# Designing a minibinder for a DUF1579 family protein

The target is a DUF1579 family protein from Methanomicrobiales, or possibly one domain of it.

Target sequence: MTERETPAETTARWEPTVRKPGPETEALARFHPNGTWTGTVQADGMGPGSPEMEARGRADCEWIINGLWRSCRFEQDQFVAGEKVVTWKAHWIAGWDARTKEYRGMAVDSNGISMMFRGRLEGDRLIMESMEPAVSLRFIWDAADPRAIIWMNEIMTEDGSWRLIEEYVIRPQEPVRLSGPGV

Starting binder sequence: MTREERRAKIIKALEKALELNMDRYEKAVSEKHSKDYYALYVAEQLLIMISNLTGDKTPEEVLEELRKKRR

Here is the predicted structure of the unmutated complex.
Amino acid sequence: MTERETPAETTARWEPTVRKPGPETEALARFHPNGTWTGTVQADGMGPGSPEMEARGRADCEWIINGLWRSCRFEQDQFVAGEKVVTWKAHWIAGWDARTKEYRGMAVDSNGISMMFRGRLEGDRLIMESMEPAVSLRFIWDAADPRAIIWMNEIMTEDGSWRLIEEYVIRPQEPVRLSGPGV
Amino acid sequence: MTREERRAKIIKALEKALELNMDRYEKAVSEKHSKDYYALYVAEQLLIMISNLTGDKTPEEVLEELRKKRR
Repeated sequence: MTERETPAETTARWEPTVRKPGPETEALARFHPNGTWTGTVQADGMGPGSPEMEARGRADCEWIINGLWRSCRFEQDQFVAGEKVVTWKAHWIAGWDARTKEYRGMAVDSNGISMMFRGRLEGDRLIMESMEPAVSLRFIWDAADPRAIIWMNEIMTEDGSWRLIEEYVIRPQEPVRLSGPGV
Repeated sequence: MTREERRAKIIKALEKALELNMDRYEKAVSEKHSKDYYALYVAEQLLIMISNLTGDKTPEEVLEELRKKRR
């Protein structure tokens, strides 16, 4: 007799789980490198009437908590017609939940907002969808080109379709030793 | 066009967007609609941007001035 709910898959033997980063966890480095980005916030992307903005940002990412979570500090300057209007700051934490077999993400930002995400891989894409009932946001990182990761933010419109509101190209940076002279 | 004139034009555009999103927020609140949270977030971002461009008004002062216009 087993203590588990799925007797066809389980044995009478129970083994303690030691949490180590697996392939799903390690895949997050592909999508969340250290680096910089440039891109555009679309007109109306901040809401009706908002102007188009140019953006420049950077990510400082690291593995935390026994390598189980990818933690990134984001900083982004935003410009309207060449004038800087704000520096947005955020902290993004992502990981793999082996029990539910999905990614988890959390963003907190310089406006004091927090939001939880659930995610999946689809080929070269990491897709993170908000769990917030008040707003349907999704973040998509497309790493088909590892030197130019496309980061897209989309919001669901009232008719149920996704609308692109932000698009960035992330350029990963090399570690300092790897980017030294002659390399 | 001078930088001051450019900034003033940008401020006017952001103020118009702020008014639209405050209207969306107020409507969502009155109808208990789930989108009130996003409209509020957007409005708060716009307030910060306007405040930064003025250089001498806090977001609270920007909001108070808008509220006086809307009365």

All structures and binding effects described here are computed, and none has been measured.

1. What happens with tyrosine in place of Arg7, in the binder's first helix, and glycine in place of Ser34, in a loop? The pair is computed to be favorable and becomes the baseline. Tyr7 stays against target Glu83 without arginine's salt bridge, while position 34 remains peripheral. Binder Tyr38 gains a hydrogen bond to the backbone of target Gly45, though other contacts lapse. Neither edit can be credited alone.

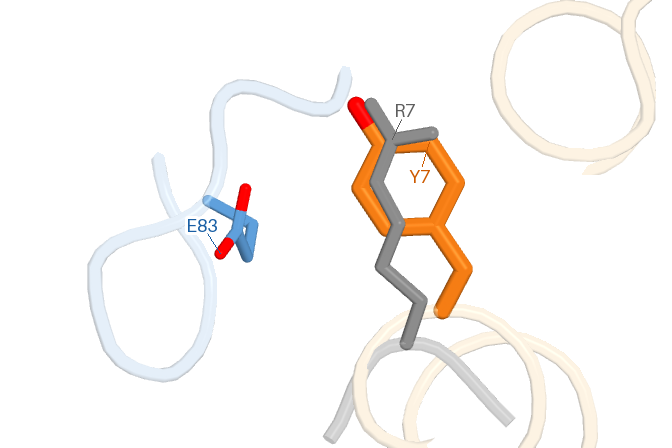
Tyrosine in place of Arg7 near target Glu83, with the old side chain gray, the new one orange and target residues blue. Dashes in these pictures mark polar contacts in a single prediction; the text goes by what most predictions agree on, which may be fewer bonds.

2. How does isoleucine in place of Tyr41 fare alongside valine in place of Leu46, both in the second helix? This mutant is predicted to bind more weakly than the baseline. Position 41 still meets target Ile113, and position 46 still just grazes target Met46. The contacts offer no explanation, though both side chains are smaller.

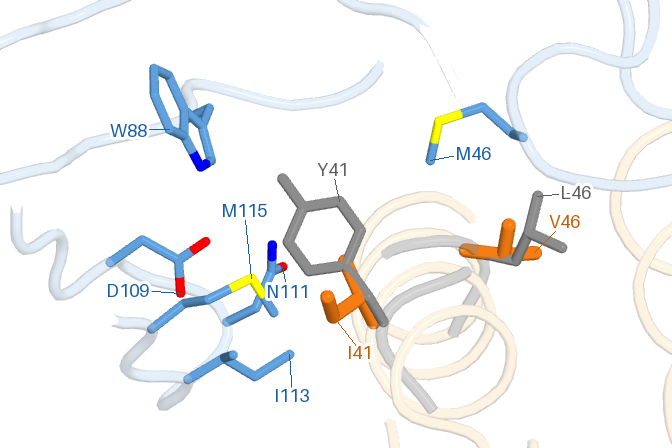
Isoleucine in place of Tyr41 and valine in place of Leu46, with target Met46, Asn111 and Ile113.

3. What about threonine in place of Arg6, in the first helix, with arginine in place of Leu46? The calculation strongly disfavors them. Thr6 touches target Glu83 but cannot form arginine's salt bridge. Arg46 hydrogen-bonds to the backbone of target Met46, while binder Gln45 loses touch with that residue. The missing charge pair or the new charge beside a nonpolar side chain could be responsible.

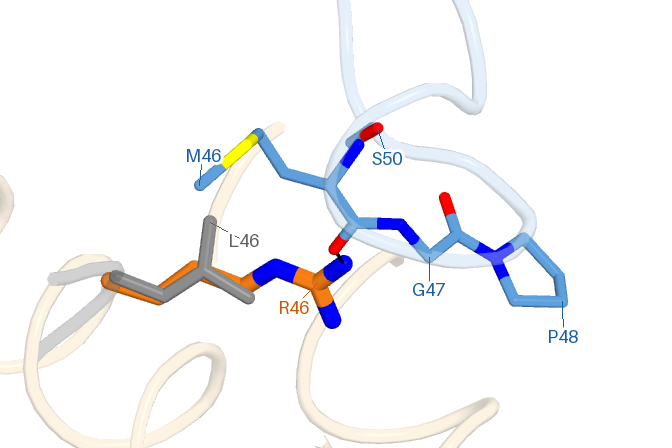
Arginine in place of Leu46, with target Met46, Gly47, Pro48 and Ser50.

4. What does asparagine in place of Val42, in the second helix, do? It is superior by the score and joins the baseline. Asn42 keeps valine's contact with target Met46 and adds a hydrogen bond to its backbone. Binder Asn21 bonds to that backbone too, and Leu20 and Arg24 regain contact with target Pro48. A small amide probably suits this loop because it can pair with exposed backbone groups.

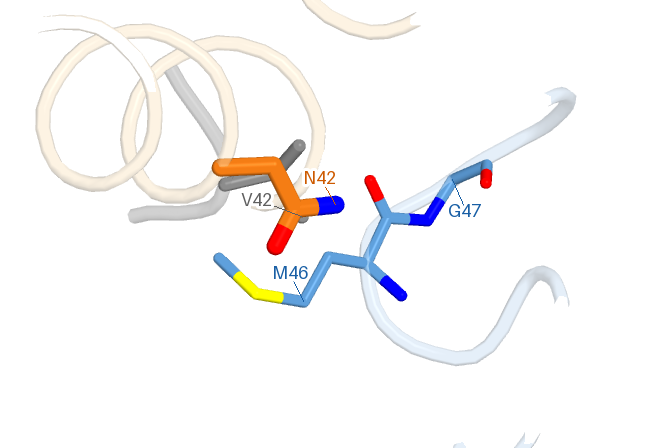
Asparagine in place of Val42, beside target Met46 and Gly47.

5. How does the binder respond to arginine in place of Tyr7 and isoleucine in place of Asn42? The mutant is inferior by the score. Arg7 touches target Glu83 as tyrosine did. Ile42 meets target Met46 but cannot hydrogen-bond to it, and binder Tyr38 loses its bond to target Gly45. This fits a benefit from asparagine, although position 7 may contribute.

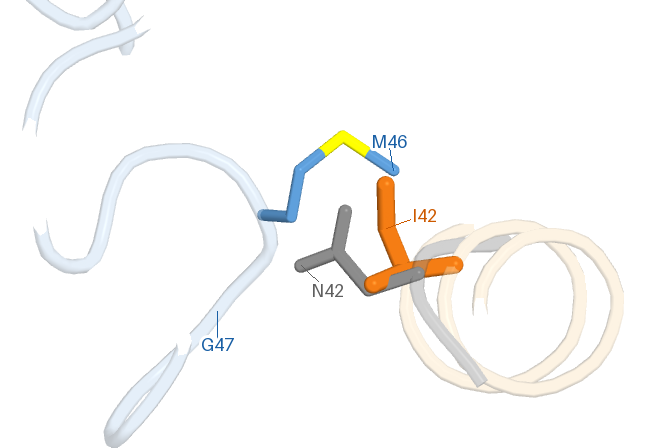
Isoleucine in place of Asn42, beside target Met46 and Gly47.

6. What follows from phenylalanine in place of Tyr38 and methionine in place of Glu44, both in the second helix? Predicted binding is about unchanged, so the baseline stays. Lacking a hydroxyl, Phe38 loses the bond to target Gly45, but it keeps target Ile155 and reaches Ile165. Met44 settles against target Asn111 and Ile113, where glutamate only brushed Asn111. Gains and losses may cancel.

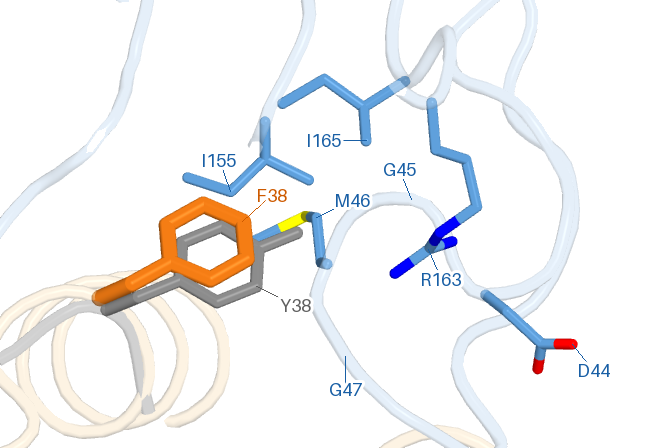
Phenylalanine in place of Tyr38, with target Gly45, Ile155 and Ile165.

7. And tryptophan in place of Tyr38, by itself? The calculation rates it level with the baseline, and it is not kept. Trp38 gives up the bond to target Gly45, retains Ile155 and spreads over Met46 and Gly47. The hydrogen bond seems dispensable when a larger ring supplies other contacts.

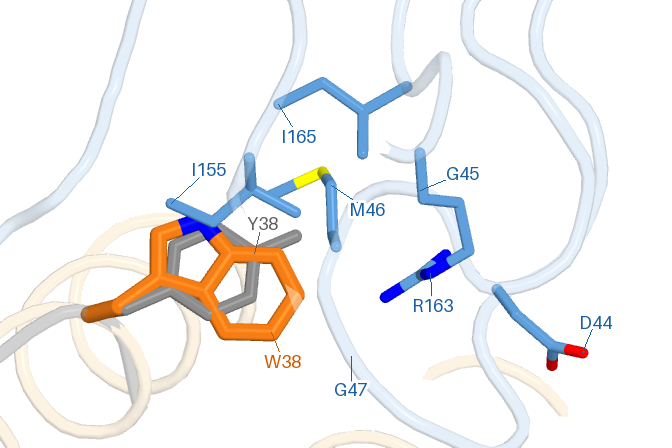
Tryptophan in place of Tyr38, with target Gly45, Met46, Gly47 and Ile155.

8. What is the effect of phenylalanine in place of Leu20, in the first helix, with methionine in place of Leu46? The mutant is predicted to bind much more weakly. The new side chains keep the old partners, target Pro48 and Met46 respectively. Binder Arg24 leaves target Pro48 and binder Tyr37 leaves target Ala134, but these changes hardly explain so large a drop.

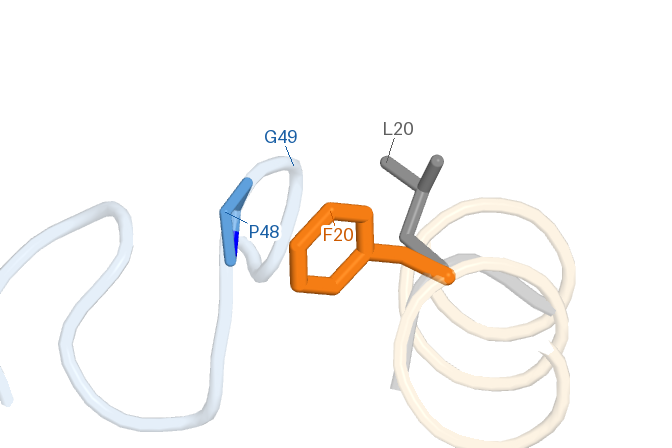
Phenylalanine in place of Leu20, beside target Pro48 and Gly49.

9. How do glutamine in place of Asn21, in the first helix, and isoleucine in place of Gln45, in the second, turn out? They are computed to be unfavorable. Gln21 lies against target Gly47 and bonds to the backbone of Pro48, whereas asparagine bonded to Met46. Ile45 keeps target Met46 and adds Asn111. This mutant cannot tell us which edit is costly.

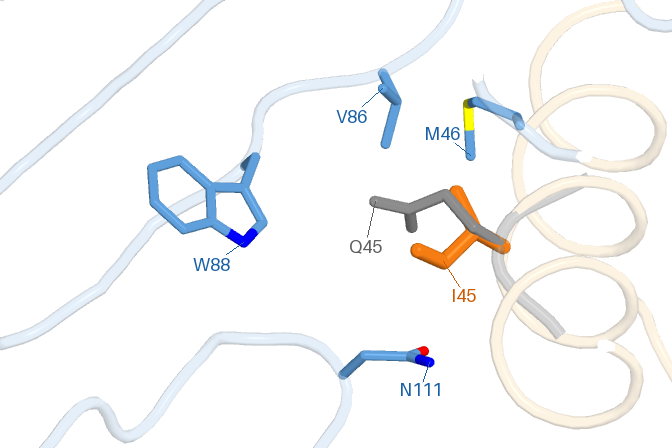
Isoleucine in place of Gln45, with target Met46, Val86, Trp88 and Asn111.

10. What comes of phenylalanine in place of Arg6 and isoleucine in place of Leu53, in the second helix? The result is far inferior by the score. Phe6 rests on target Ala81 and Glu83 without a salt bridge, and Ile53 meets target Val85 as leucine did. With Arg6 missing from another poor mutant, its charge is a likely factor, though isoleucine's branching could also matter.

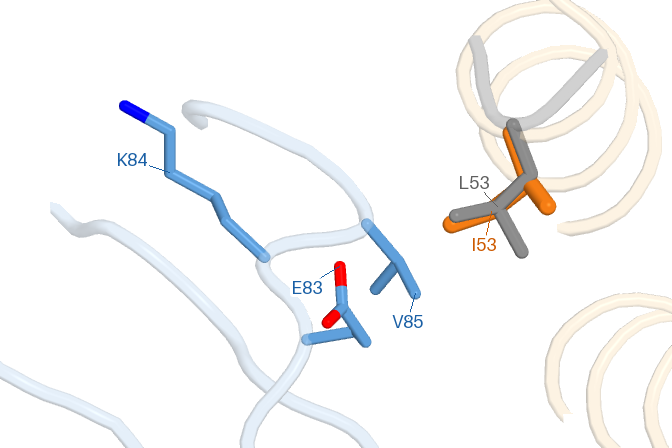
Isoleucine in place of Leu53, with target Glu83, Lys84 and Val85.

11. What happens with phenylalanine in place of both Leu14 and Leu46, lysine in place of Ser30, and glutamine in place of Arg71? The calculation disfavors the set. Phe14, in the first helix, extends from target Pro51 to Val80 and Val85, and Phe46 from target Met46 to Ser50. Positions 30 and 71 have no lasting partner before or after. Binder Asn21 and Arg24 lose their hold on the target loop, so the added bulk may disturb the fit.

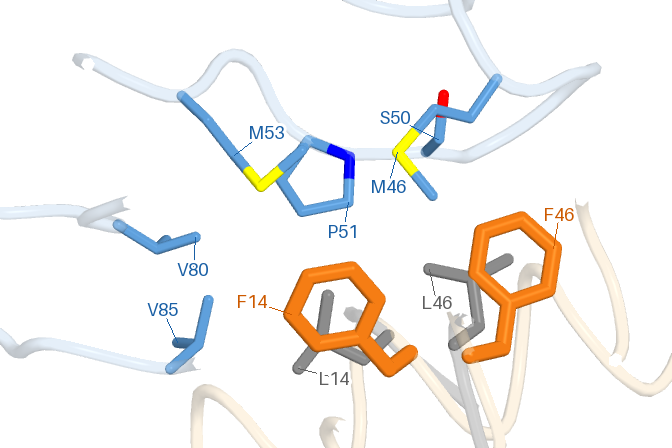
Phenylalanine in place of Leu14 and Leu46, with target Met46, Ser50, Pro51, Val80 and Val85.

12. What about tyrosine in place of both Arg6 and Met49, with leucine in place of both Tyr38 and Tyr41? Together they are computed to be very unfavorable. Tyr6 trades the salt bridge with target Glu83 for a bond to the Ala81 backbone. The leucines keep neighboring contacts but lose the hydrogen bonds to target Gly45 and Asp109. Tyr49, in the second helix, retains methionine's nonpolar partners and bonds to target Gln78. The lost polar pairings are plausible causes, but none is isolated.

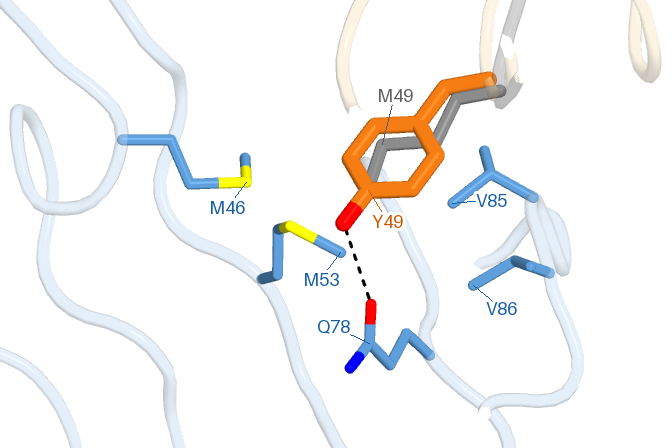
Tyrosine in place of Met49, with target Met46, Met53, Gln78, Val85 and Val86.

13. How does phenylalanine in place of both Tyr41 and Ile48, in the second helix, compare? Weaker binding is predicted. Phe41 stays on target Ile113 and reaches Met115, but loses Asn111 and the bond to Asp109. Position 48 touches the target only lightly with either side chain. The tyrosine hydroxyl may help, although the ring at 48 could share the blame.

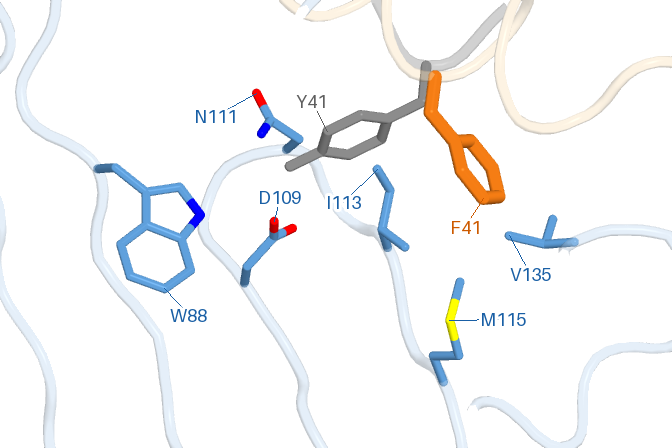
Phenylalanine in place of Tyr41, with target Asp109, Asn111, Ile113 and Met115.

14. What does glutamine in place of Asn21 do alone? It is disfavored by the calculation. Again the hydrogen bond moves from the backbone of target Met46 to that of Pro48, with added contact at Gly47. The shorter amide apparently fits this loop better. This edit could account for the result in mutant 9 without any harm from Ile45.

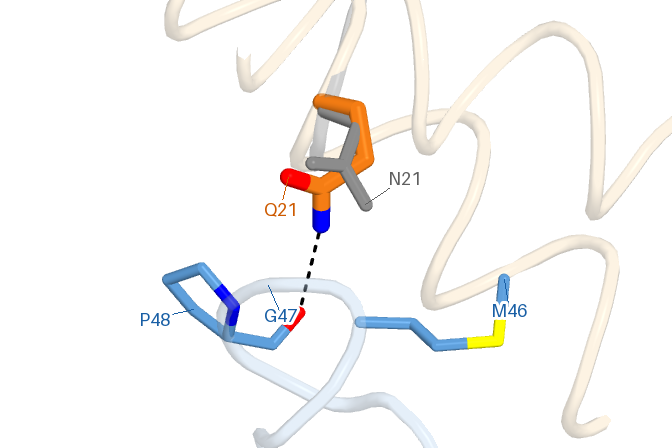
Glutamine in place of Asn21, with target Met46, Gly47 and Pro48.

15. What results from histidine in place of both Ile10 and Tyr38, tyrosine in place of Asn21, and tryptophan in place of Arg24? The mutant is far inferior by the score. The original residues met target Val80 and Glu83 (Ile10), Gly45 and Ile155 (Tyr38), Met46 (Asn21) and Pro48 (Arg24). The mutant cannot be placed reliably on the target, so its contacts and the cause remain unknown.

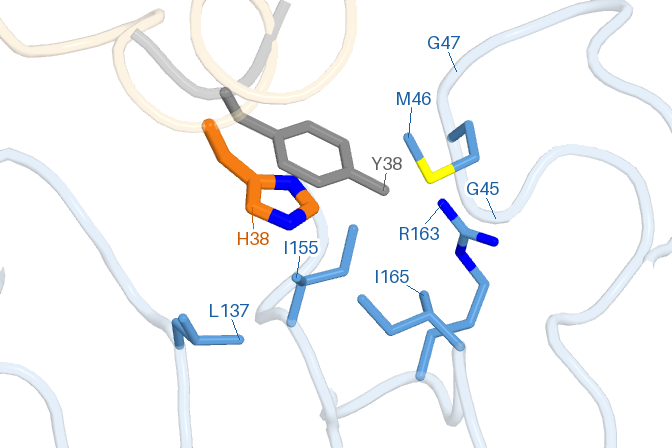
Histidine in place of Tyr38, with target Gly45, Ile155 and Ile165.

16. How does the binder fare with isoleucine in place of Ala13, glutamate in place of Arg24, methionine in place of Gln45, and aspartate in place of Glu61? It is predicted to bind more tightly, and these edits are kept. Ile13, in the first helix, reaches target Pro51, where alanine only skimmed Gly49. Met45 keeps target Met46 and adds Trp88 and Asn111. Glu24 drops arginine's contact with target Pro48, and position 61, in the third helix, remains unengaged. The added nonpolar contact may outweigh the hydrogen bonds lost by binder Asn21 and Tyr41, though no edit is tested alone.

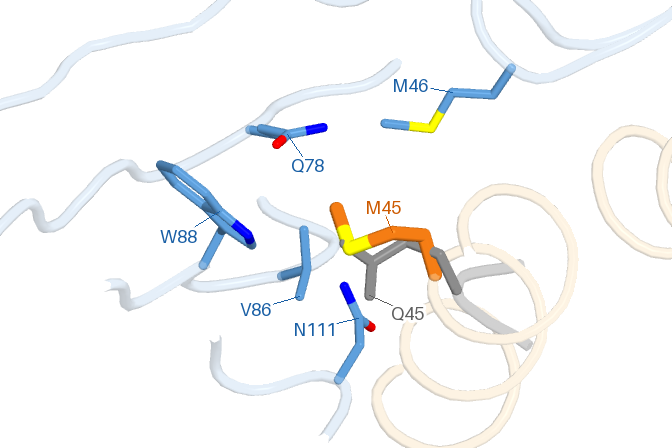
Methionine in place of Gln45, with target Met46, Trp88 and Asn111.

The best design carries the edits of mutants 1, 4 and 16. It is far superior to the start by the score, and its interface is modelled with confidence.

Final binder sequence: MTREERYAKIIKILEKALELNMDEYEKAVSEKHGKDYYALYNAEMLLIMISNLTGDKTPEDVLEELRKKRR

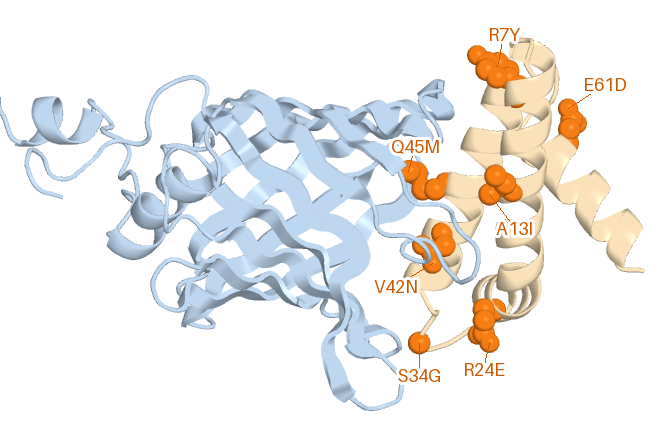
The final complex, with the target pale blue, the binder pale orange and side chains that differ from the start as orange spheres.

For this target, the predictions favor a binder that lays two helices along the loop from Gly45 to Pro51 and the neighboring strands. On the first helix, they favor a positive Arg6 opposite target Glu83. Nonpolar side chains at binder positions 10, 13, 14, 17 and 20 cover target Val80 and the loop's Pro48 to Pro51.

On the second helix, they favor an aromatic ring at 38 against target Ile155 and tyrosine at 41 beside target Asn111. Binder Met45, Met49 and Leu53 cover target Met46, Trp88, Met53, Val85 and Val86, while binder Asn52 bonds to the Val85 backbone. The clearest single-edit evidence supports asparagine at binder positions 42 and 21, near target Met46, even though neither retains its hydrogen bond in the final model.

The predictions argue against lengthening Asn21 to glutamine. They also discourage replacing Arg6, Tyr41 or Leu46, though those edits always came with others. Extra bulk or an extra hydrogen bond does not by itself ensure tighter predicted binding.